User: What chemical problem does a binder face on the YdaS antitoxin of the YdaST toxin-antitoxin system from Rhodobacterales? I am starting from a 77-residue minibinder.

Target: MEQKQALITLADTLAKHQGVTHFAISMRALGKGDFFKKLKGGGDCRTATAARVLAWLDQYWPIDLAWPADISRPSKSKDAA

Starting binder: SPEDVEFDIQAVAQLDRLEDALLEKYGGDAELLEAEFRRVMEEIRPKLRNMSEDEFDDMEEDYMELLRAKLRARRAA

A model of the two together, with the target as the first chain:
Amino acid sequence: MEQKQALITLADTLAKHQGVTHFAISMRALGKGDFFKKLKGGGDCRTATAARVLAWLDQYWPIDLAWPADISRPSKSKDAA
Amino acid sequence: SPEDVEFDIQAVAQLDRLEDALLEKYGGDAELLEAEFRRVMEEIRPKLRNMSEDEFDDMEEDYMELLRAKLRARRAA
């Protein structure tokens, strides 16, 4: 799964669980509201920005919400020694 | 500026709570609920510091869609 699609899936999942919008997630993670709208519209993002958003989602992911199994989670999927 | 960004982050967080409050007061009348939401959004628009008019319009539509989804969920419960 491409990283852009993975971020969109994560944001959708979190927004539904929290009862908020993609705009709210974008504001909290980056301080601007249009990140996911631009990605959904086919826009590009810098690799560093995508990594920051992914790290934010990982850090603030609710304990009662399953992380999608087909998306690598930075804190749990890499070399968990 | 970082202060203006933080102000807008707090304003959006307040919107989340406001939507739930509007549902509590007006959830029995979808047309009134949407009208009250739009009125509140117009009150908020001039208070934001770092958001463009296009970005605000996108936010308003996203929150309107969320409001409709929450209303459907209440009716199913």
């Amino acid at each position: 799964m491409e990283q852009k699609q993975a971020l969109i899936t994560l944001a959708d999942t979190l927004a539904k669980h929290q009862g908020v919008t993609h705009f709210a997630i974008s504001m909290r993670a980056l301080g601007k509201g249009d990140f996911f709208k631009k990605l959904k519209g086919g826009g590009d993002c810098r690799t560093a920005t995508a990594a920051r958003v992914l790290a934010w989602l990982d850090q603030y992911w609710p304990i009662d919400l399953a992380w999608p199994a087909d998306i690598s989670r930075p804190s749990k999927s890499k070399d968990a020694a | 500026s970082p202060e203006d960004v933080e102000f807008d982050i707090q304003a959006v967080a307040q919107l989340d709570r406001l939507e739930d409050a509007l549902l509590e007061k007006y959830g029995g009348d979808a047309e009134l609920l949407e009208a009250e939401f739009r009125r509140v959004m117009e009150e908020i628009r001039p208070k934001l510091r770092n958001m463009s008019e296009d970005e605000f319009d996108d936010m308003e539509e996203d929150y309107m869609e969320l409001l409709r989804a929450k209303l459907r969920a209440r009716r199913a419960a």

Expert: The site mixes greasy side chains, including target F23 and M27, with charged R28, D34 and K37 and exposed loop backbone at G19 and G33. A binder must cover the nonpolar surface while leaving polar groups with partners or water. All the structures and binding effects here come from computation, not measurement.

User: The first step is binder mutation E55D in helix 3. E55 rests on target F23 and hydrogen-bonds to the G33 backbone, near the like-charged D34. Does predicted binding improve?

Expert: No, predicted binding declines, so E55 stays. The variant cannot be placed reliably on the target. Aspartate keeps the charge but is one carbon shorter, and may not reach that backbone.

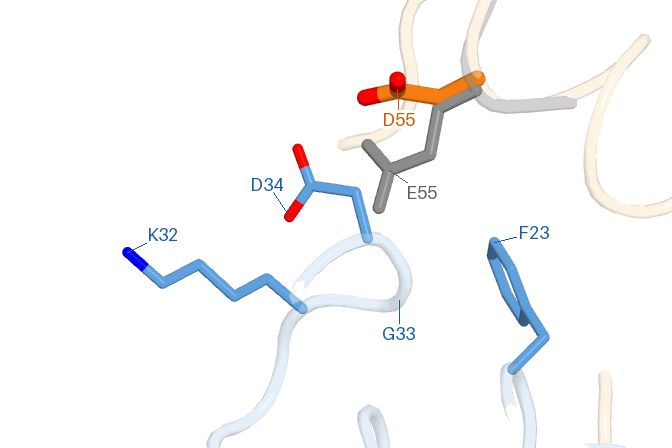
E55D laid onto the earlier pose, with the old side chain gray, the new one orange, and target F23, K32, G33 and D34 blue. In every panel, a dashed line is a polar contact in that particular model; some don't hold up in repeat predictions, and the text doesn't count them.

User: V5 in helix 1 sits against target G31. Is the expected effect of V5Y on affinity enhancing, neutral or detrimental?

Expert: Detrimental, by prediction, and valine remains. No dependable bound arrangement emerges. Glycine lets a neighbour approach closely, probably leaving little room for a tyrosine ring.

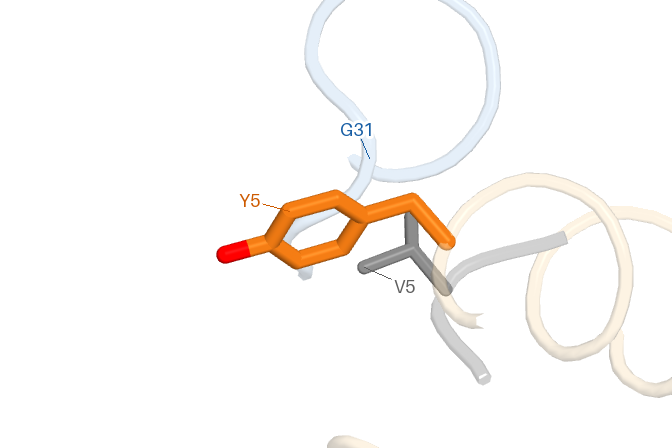
V5Y beside target G31.

User: Y63 in helix 3 leans on target T21. How does modelled binding shift, if at all, with Y63T?

Expert: It shifts downward in the model, so tyrosine stays. The binder's placement becomes uncertain. Threonine likely covers less surface, and it is less comfortable in a helix.

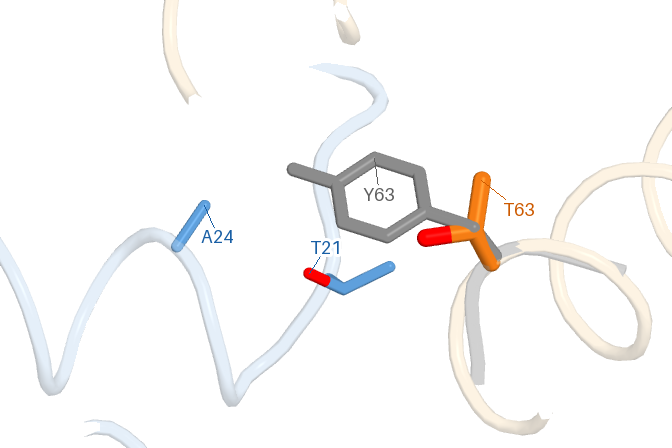
Y63T with target T21 and A24.

User: A13 in helix 1 has no lasting target contact. Does A13E improve predicted binding?

Expert: Yes, predicted binding improves, making this the best design so far. E13 just grazes target R28, and binder M51 gains contact with target M27. Attraction between glutamate and arginine may help even without a close pairing.

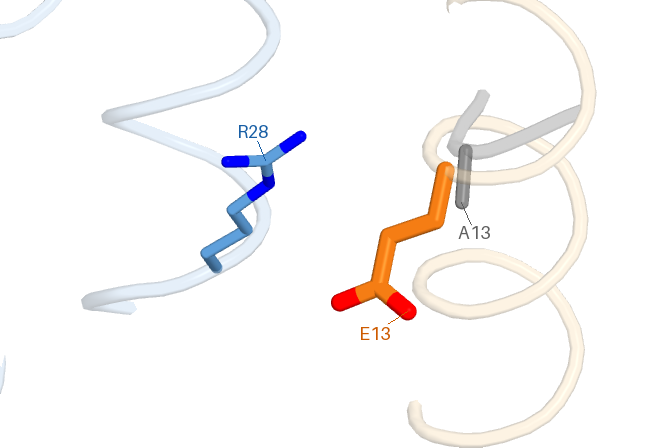
A13E near target R28.

User: On that design, how would you classify the computed effect of Y63H, replacing the ring against target T21?

Expert: Strongly detrimental to computed affinity, so it is dropped. The complex has no clear geometry. Histidine is aromatic too, but perhaps too small and polar to stand in for tyrosine.

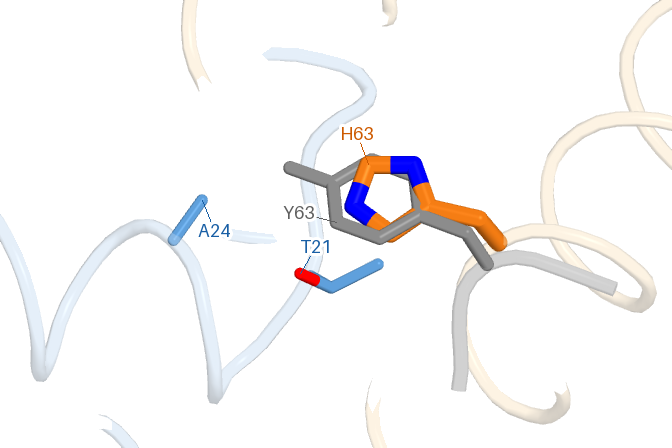
Y63H with target T21 and A24.

User: I9 in helix 1 touches target M27 and G31. Does predicted binding shift with I9V?

Expert: It shows no appreciable predicted shift, and I9 is retained. Valine holds on to target M27 but loses G31, suggesting that the latter contact adds little.

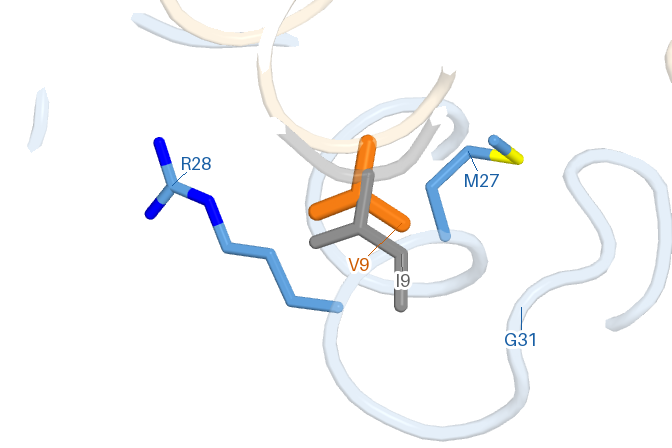
I9V with target M27, R28 and G31.

User: E55L+K70L changes two helix 3 residues. E55 bonds to the target's G33 backbone near D34, while K70 touches target G19 and bonds to its backbone. Is binding expected to beat the best design so far?

Expert: No, expected binding declines sharply, and neither mutation is kept. There is no trustworthy bound structure. Leucine side chains cannot form either hydrogen bond, a plausible cause, though the two effects cannot be separated.

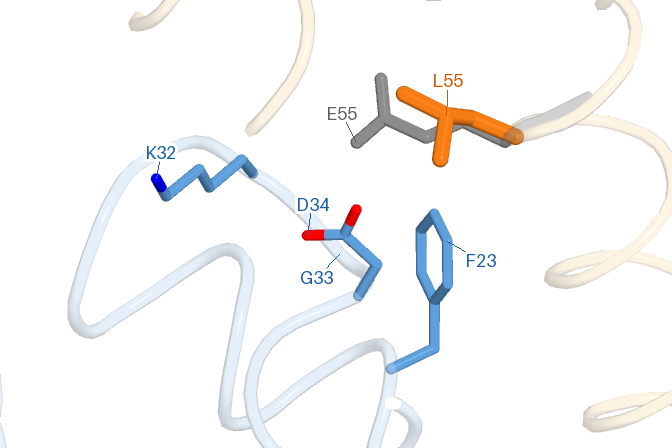
E55L overlaid on the earlier pose, with target F23, K32, G33 and D34.

User: Classify the predicted effect of E13Q+L66I. E13 brushes target R28, and L66 in helix 3 lies against target V20 and T21.

Expert: Strongly detrimental in the prediction, so both are discarded. The binder finds no convincing position. Glutamine removes a charge and isoleucine branches closer to the backbone; either or both could be responsible.

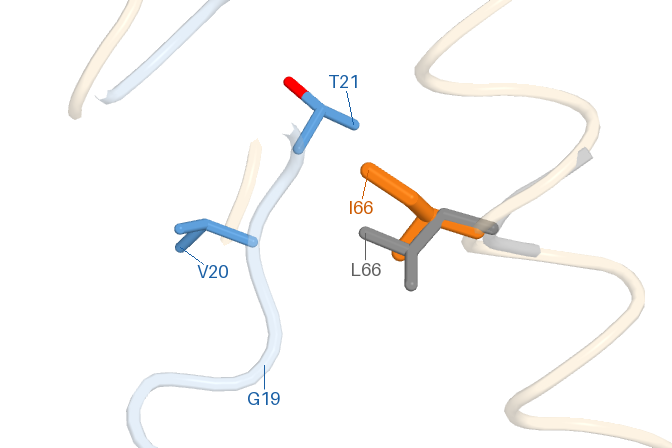
L66I overlaid on the earlier pose, with target G19, V20 and T21.

User: Binder loop residue M51 contacts target F23 and M27, and K70 holds target G19. Which way does modelled binding move with M51G+K70Y?

Expert: Far downward in the model, and the pair is left behind. How the variant docks is unclear. Glycine removes a greasy side chain and may loosen the loop, while tyrosine may miss lysine's hydrogen bond, but neither can be singled out.

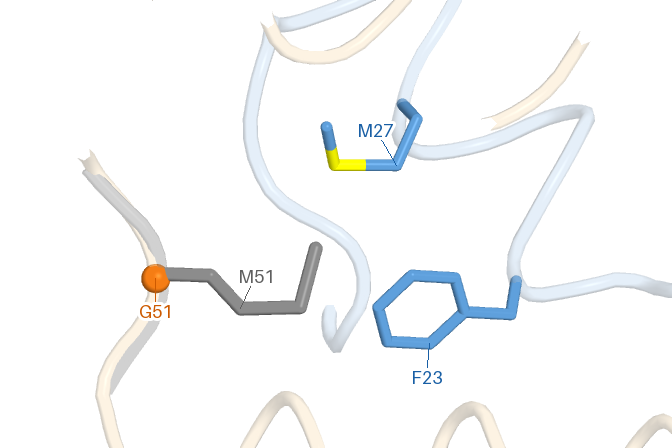
M51G overlaid on the earlier pose, with target F23 and M27.

User: In helix 3, D58 forms a salt bridge with target K37, and D62 touches target T21. Does D58S+D62E improve computed binding?

Expert: Yes, computed binding improves, and both join E13 in the best design so far. S58 hydrogen-bonds to target K37 and meets F23. E62 lies against target T21 and F23 and hydrogen-bonds to the backbone of H22 and F23. Binder E13 now makes a salt bridge with target R28, while binder D16 loses its own and I9 leaves target G31. Glutamate's extra length plausibly brings the backbone within reach, although the gain belongs to the pair.

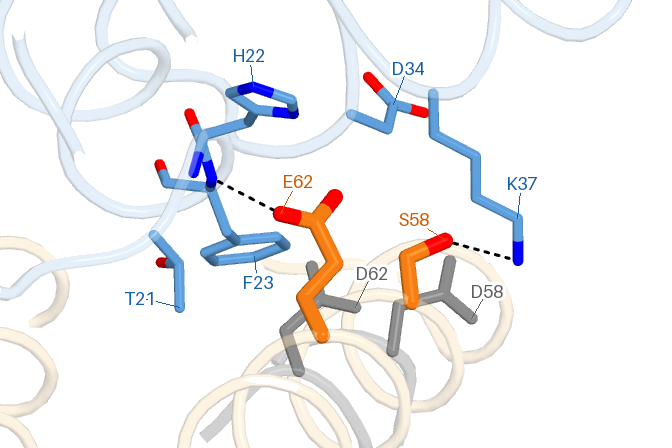
D58S+D62E with target T21, H22, F23, D34 and K37.

User: E36 in helix 2 has no persistent target contact, while E61 in helix 3 now forms a salt bridge with target K37. Is E36R+E61A predicted to be enhancing, neutral or detrimental?

Expert: Enhancing for predicted affinity, and both carry forward. Neither new residue consistently touches the target, so the contacts do not explain it. Less negative charge on an acidic binder, or alanine's liking for helices, might contribute.

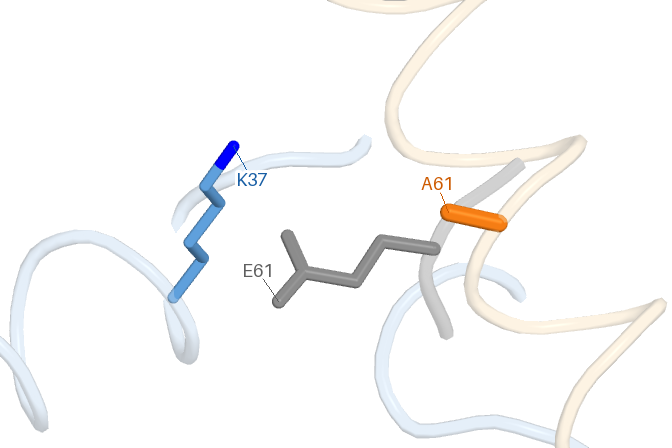
E61A near target K37.

User: I9 now rests on target M27 and R28. How does expected binding shift with I9W?

Expert: Expected binding falls steeply, so isoleucine stays. No reliable pose appears. Tryptophan is probably too bulky for a place where the smaller valine is tolerated.

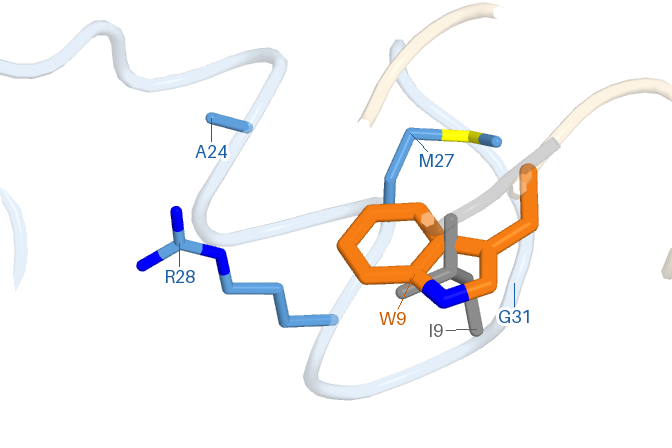
I9W with target A24, M27, R28 and G31.

User: D8 in helix 1 only skims target M27. Does D8S improve predicted binding?

Expert: No, predicted binding declines, and D8 remains. S8 settles against target M27, and binder V12 and L66 gain target F23 and G19, respectively. However, binder M51 loses target M27 and S58 loses target F23, which may cost more than the additions supply.

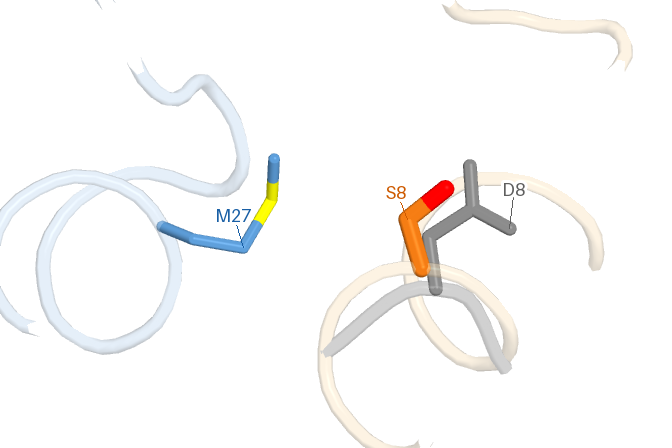
D8S beside target M27.

User: How would you class the modelled effect of I9Y, again replacing the isoleucine on target M27 and R28?

Expert: Strongly detrimental to modelled affinity, so it is set aside. Tyrosine still touches both residues, but the same contacts are gained and lost elsewhere as with D8S. As with tryptophan, bulk is the likely trouble, here perhaps nudging the binder out of its fit.

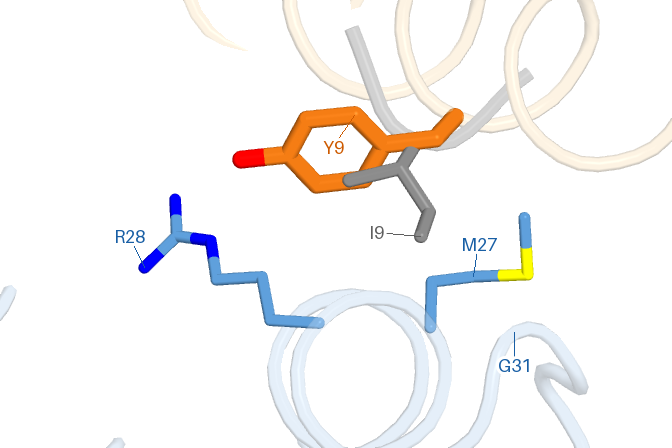
I9Y with target M27, R28 and G31.

User: What shift in computed binding comes with Y63E, replacing the tyrosine against target T21?

Expert: A downward computed shift, so Y63 is kept. Glutamate touches target T21 and even hydrogen-bonds to it, while binder L66 gains target G19. Together with threonine and histidine, this suggests that tyrosine's broad ring supplies something smaller polar groups cannot.

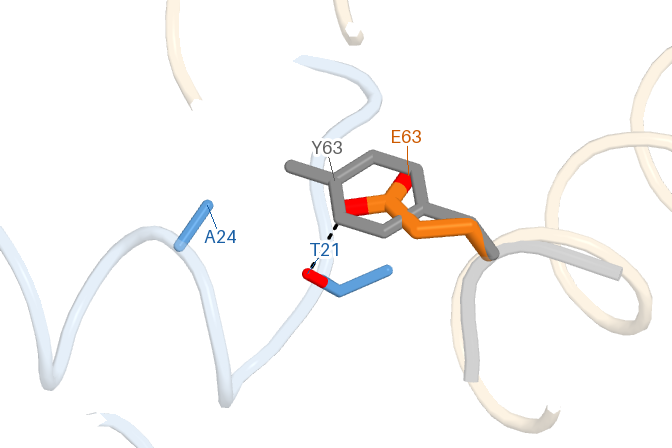
Y63E with target T21 and A24.

User: K70 touches target G19 and hydrogen-bonds to its backbone. Is K70R predicted to bind better?

Expert: No, predicted binding declines, and lysine stays. Arginine makes no stable target contact. Since the charge is unchanged, the length and shape of lysine seem to matter.

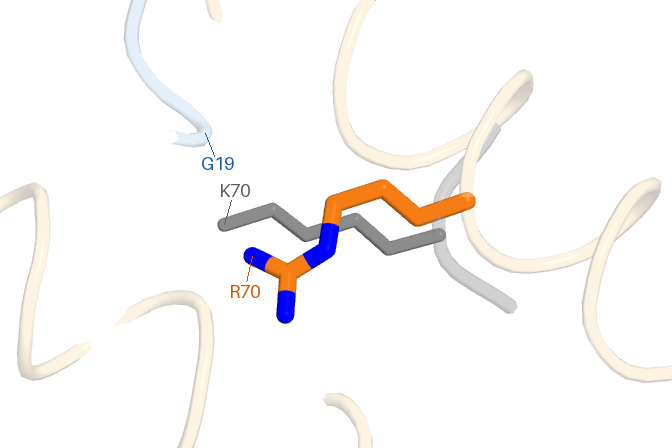
K70R near target G19.

User: D16 in helix 1 lies against target V20. Classify the expected effect of D16T.

Expert: Enhancing for expected affinity, giving a new best design so far. T16 lightly brushes target G19 and V20, and binder V12 gains target F23. With its salt bridge already gone, aspartate may have been an unneeded charge beside a nonpolar patch.

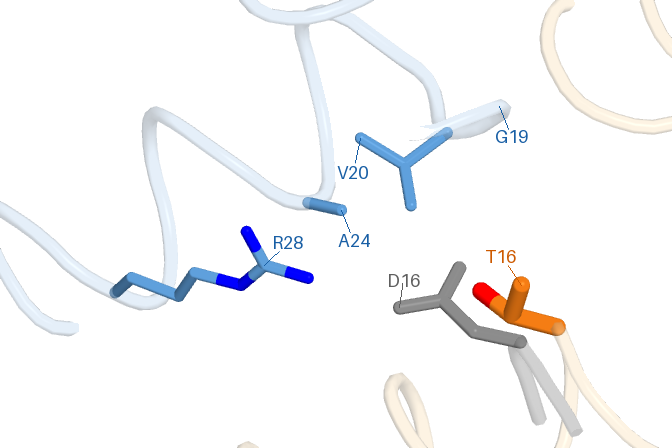
D16T with target G19, V20, A24 and R28.

User: E60 in helix 3 has no regular contact with the target. Does modelled binding shift with E60V?

Expert: It shifts downward in the model, so E60 stays. Valine also makes no steady contact. Binder E6 gains a salt bridge with target R28 and I9 touches that arginine, while V12 loses target M27. The effect looks indirect, perhaps arising from valine's poor fit in helices.

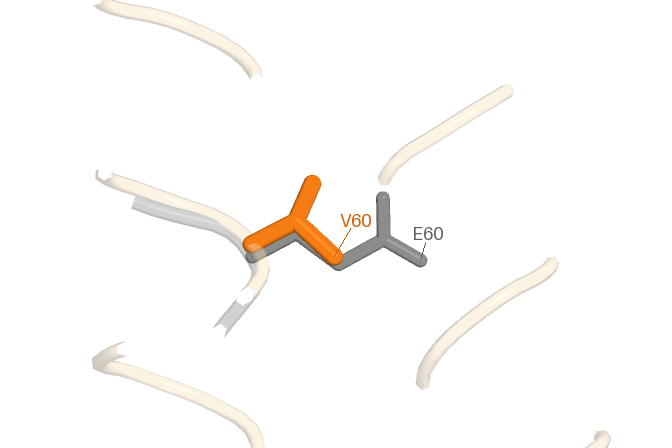
E60V, with no target residue close enough to be drawn.

User: Neither A11 in helix 1 nor E60 keeps contact with the target. Does A11L+E60V improve predicted binding over the best design so far?

Expert: No, predicted binding declines, and neither is adopted. Both new residues lack steady target contacts, although binder Y63 gains a hydrogen bond to target T21. The contacts leave the decline unexplained, and since E60V is unfavorable alone, leucine's share is unclear.

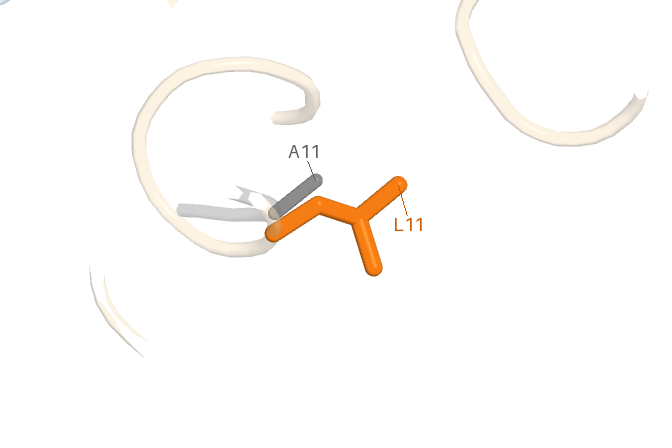
A11L, with no target residue close enough to be drawn.

User: Which design is best overall?

Expert: The one carrying A13E+D16T+E36R+D58S+E61A+D62E. It is predicted to bind far better than the start, with a confidently modelled interface.

Final binder: SPEDVEFDIQAVEQLTRLEDALLEKYGGDAELLEARFRRVMEEIRPKLRNMSEDEFDSMEAEYMELLRAKLRARRAA

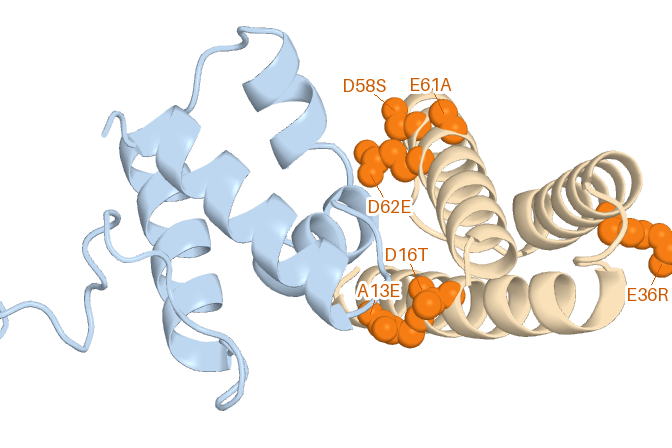
The final complex, with the target pale blue, the binder pale orange, and side chains that differ from the start as orange spheres.

User: What does this target want from a binder?

Expert: The predictions favor a nonpolar cover over target F23 and M27, supplied by binder I9, V12, M51 and M59, with V5 against target G31 and L66 against target V20 and T21. Positions 5 and 9 suit compact aliphatic side chains, while position 63 prefers tyrosine to each replacement tried.

Around that core, they favor polar side chains with the reach to meet the target's backbone: binder E55 to target G33, E62 to H22 and F23, and K70 to G19. Binder E13 pairs with target R28, S58 hydrogen-bonds to target K37, and neutral threonine suits position 16 once E13 holds the salt bridge.

The predictions argue against large rings at binder positions 5 and 9, shortening E55, exchanging K70 for arginine, and placing valine at 60. They also caution against judging by a single contact, since a design can lose a salt bridge and improve, or gain a hydrogen bond and decline.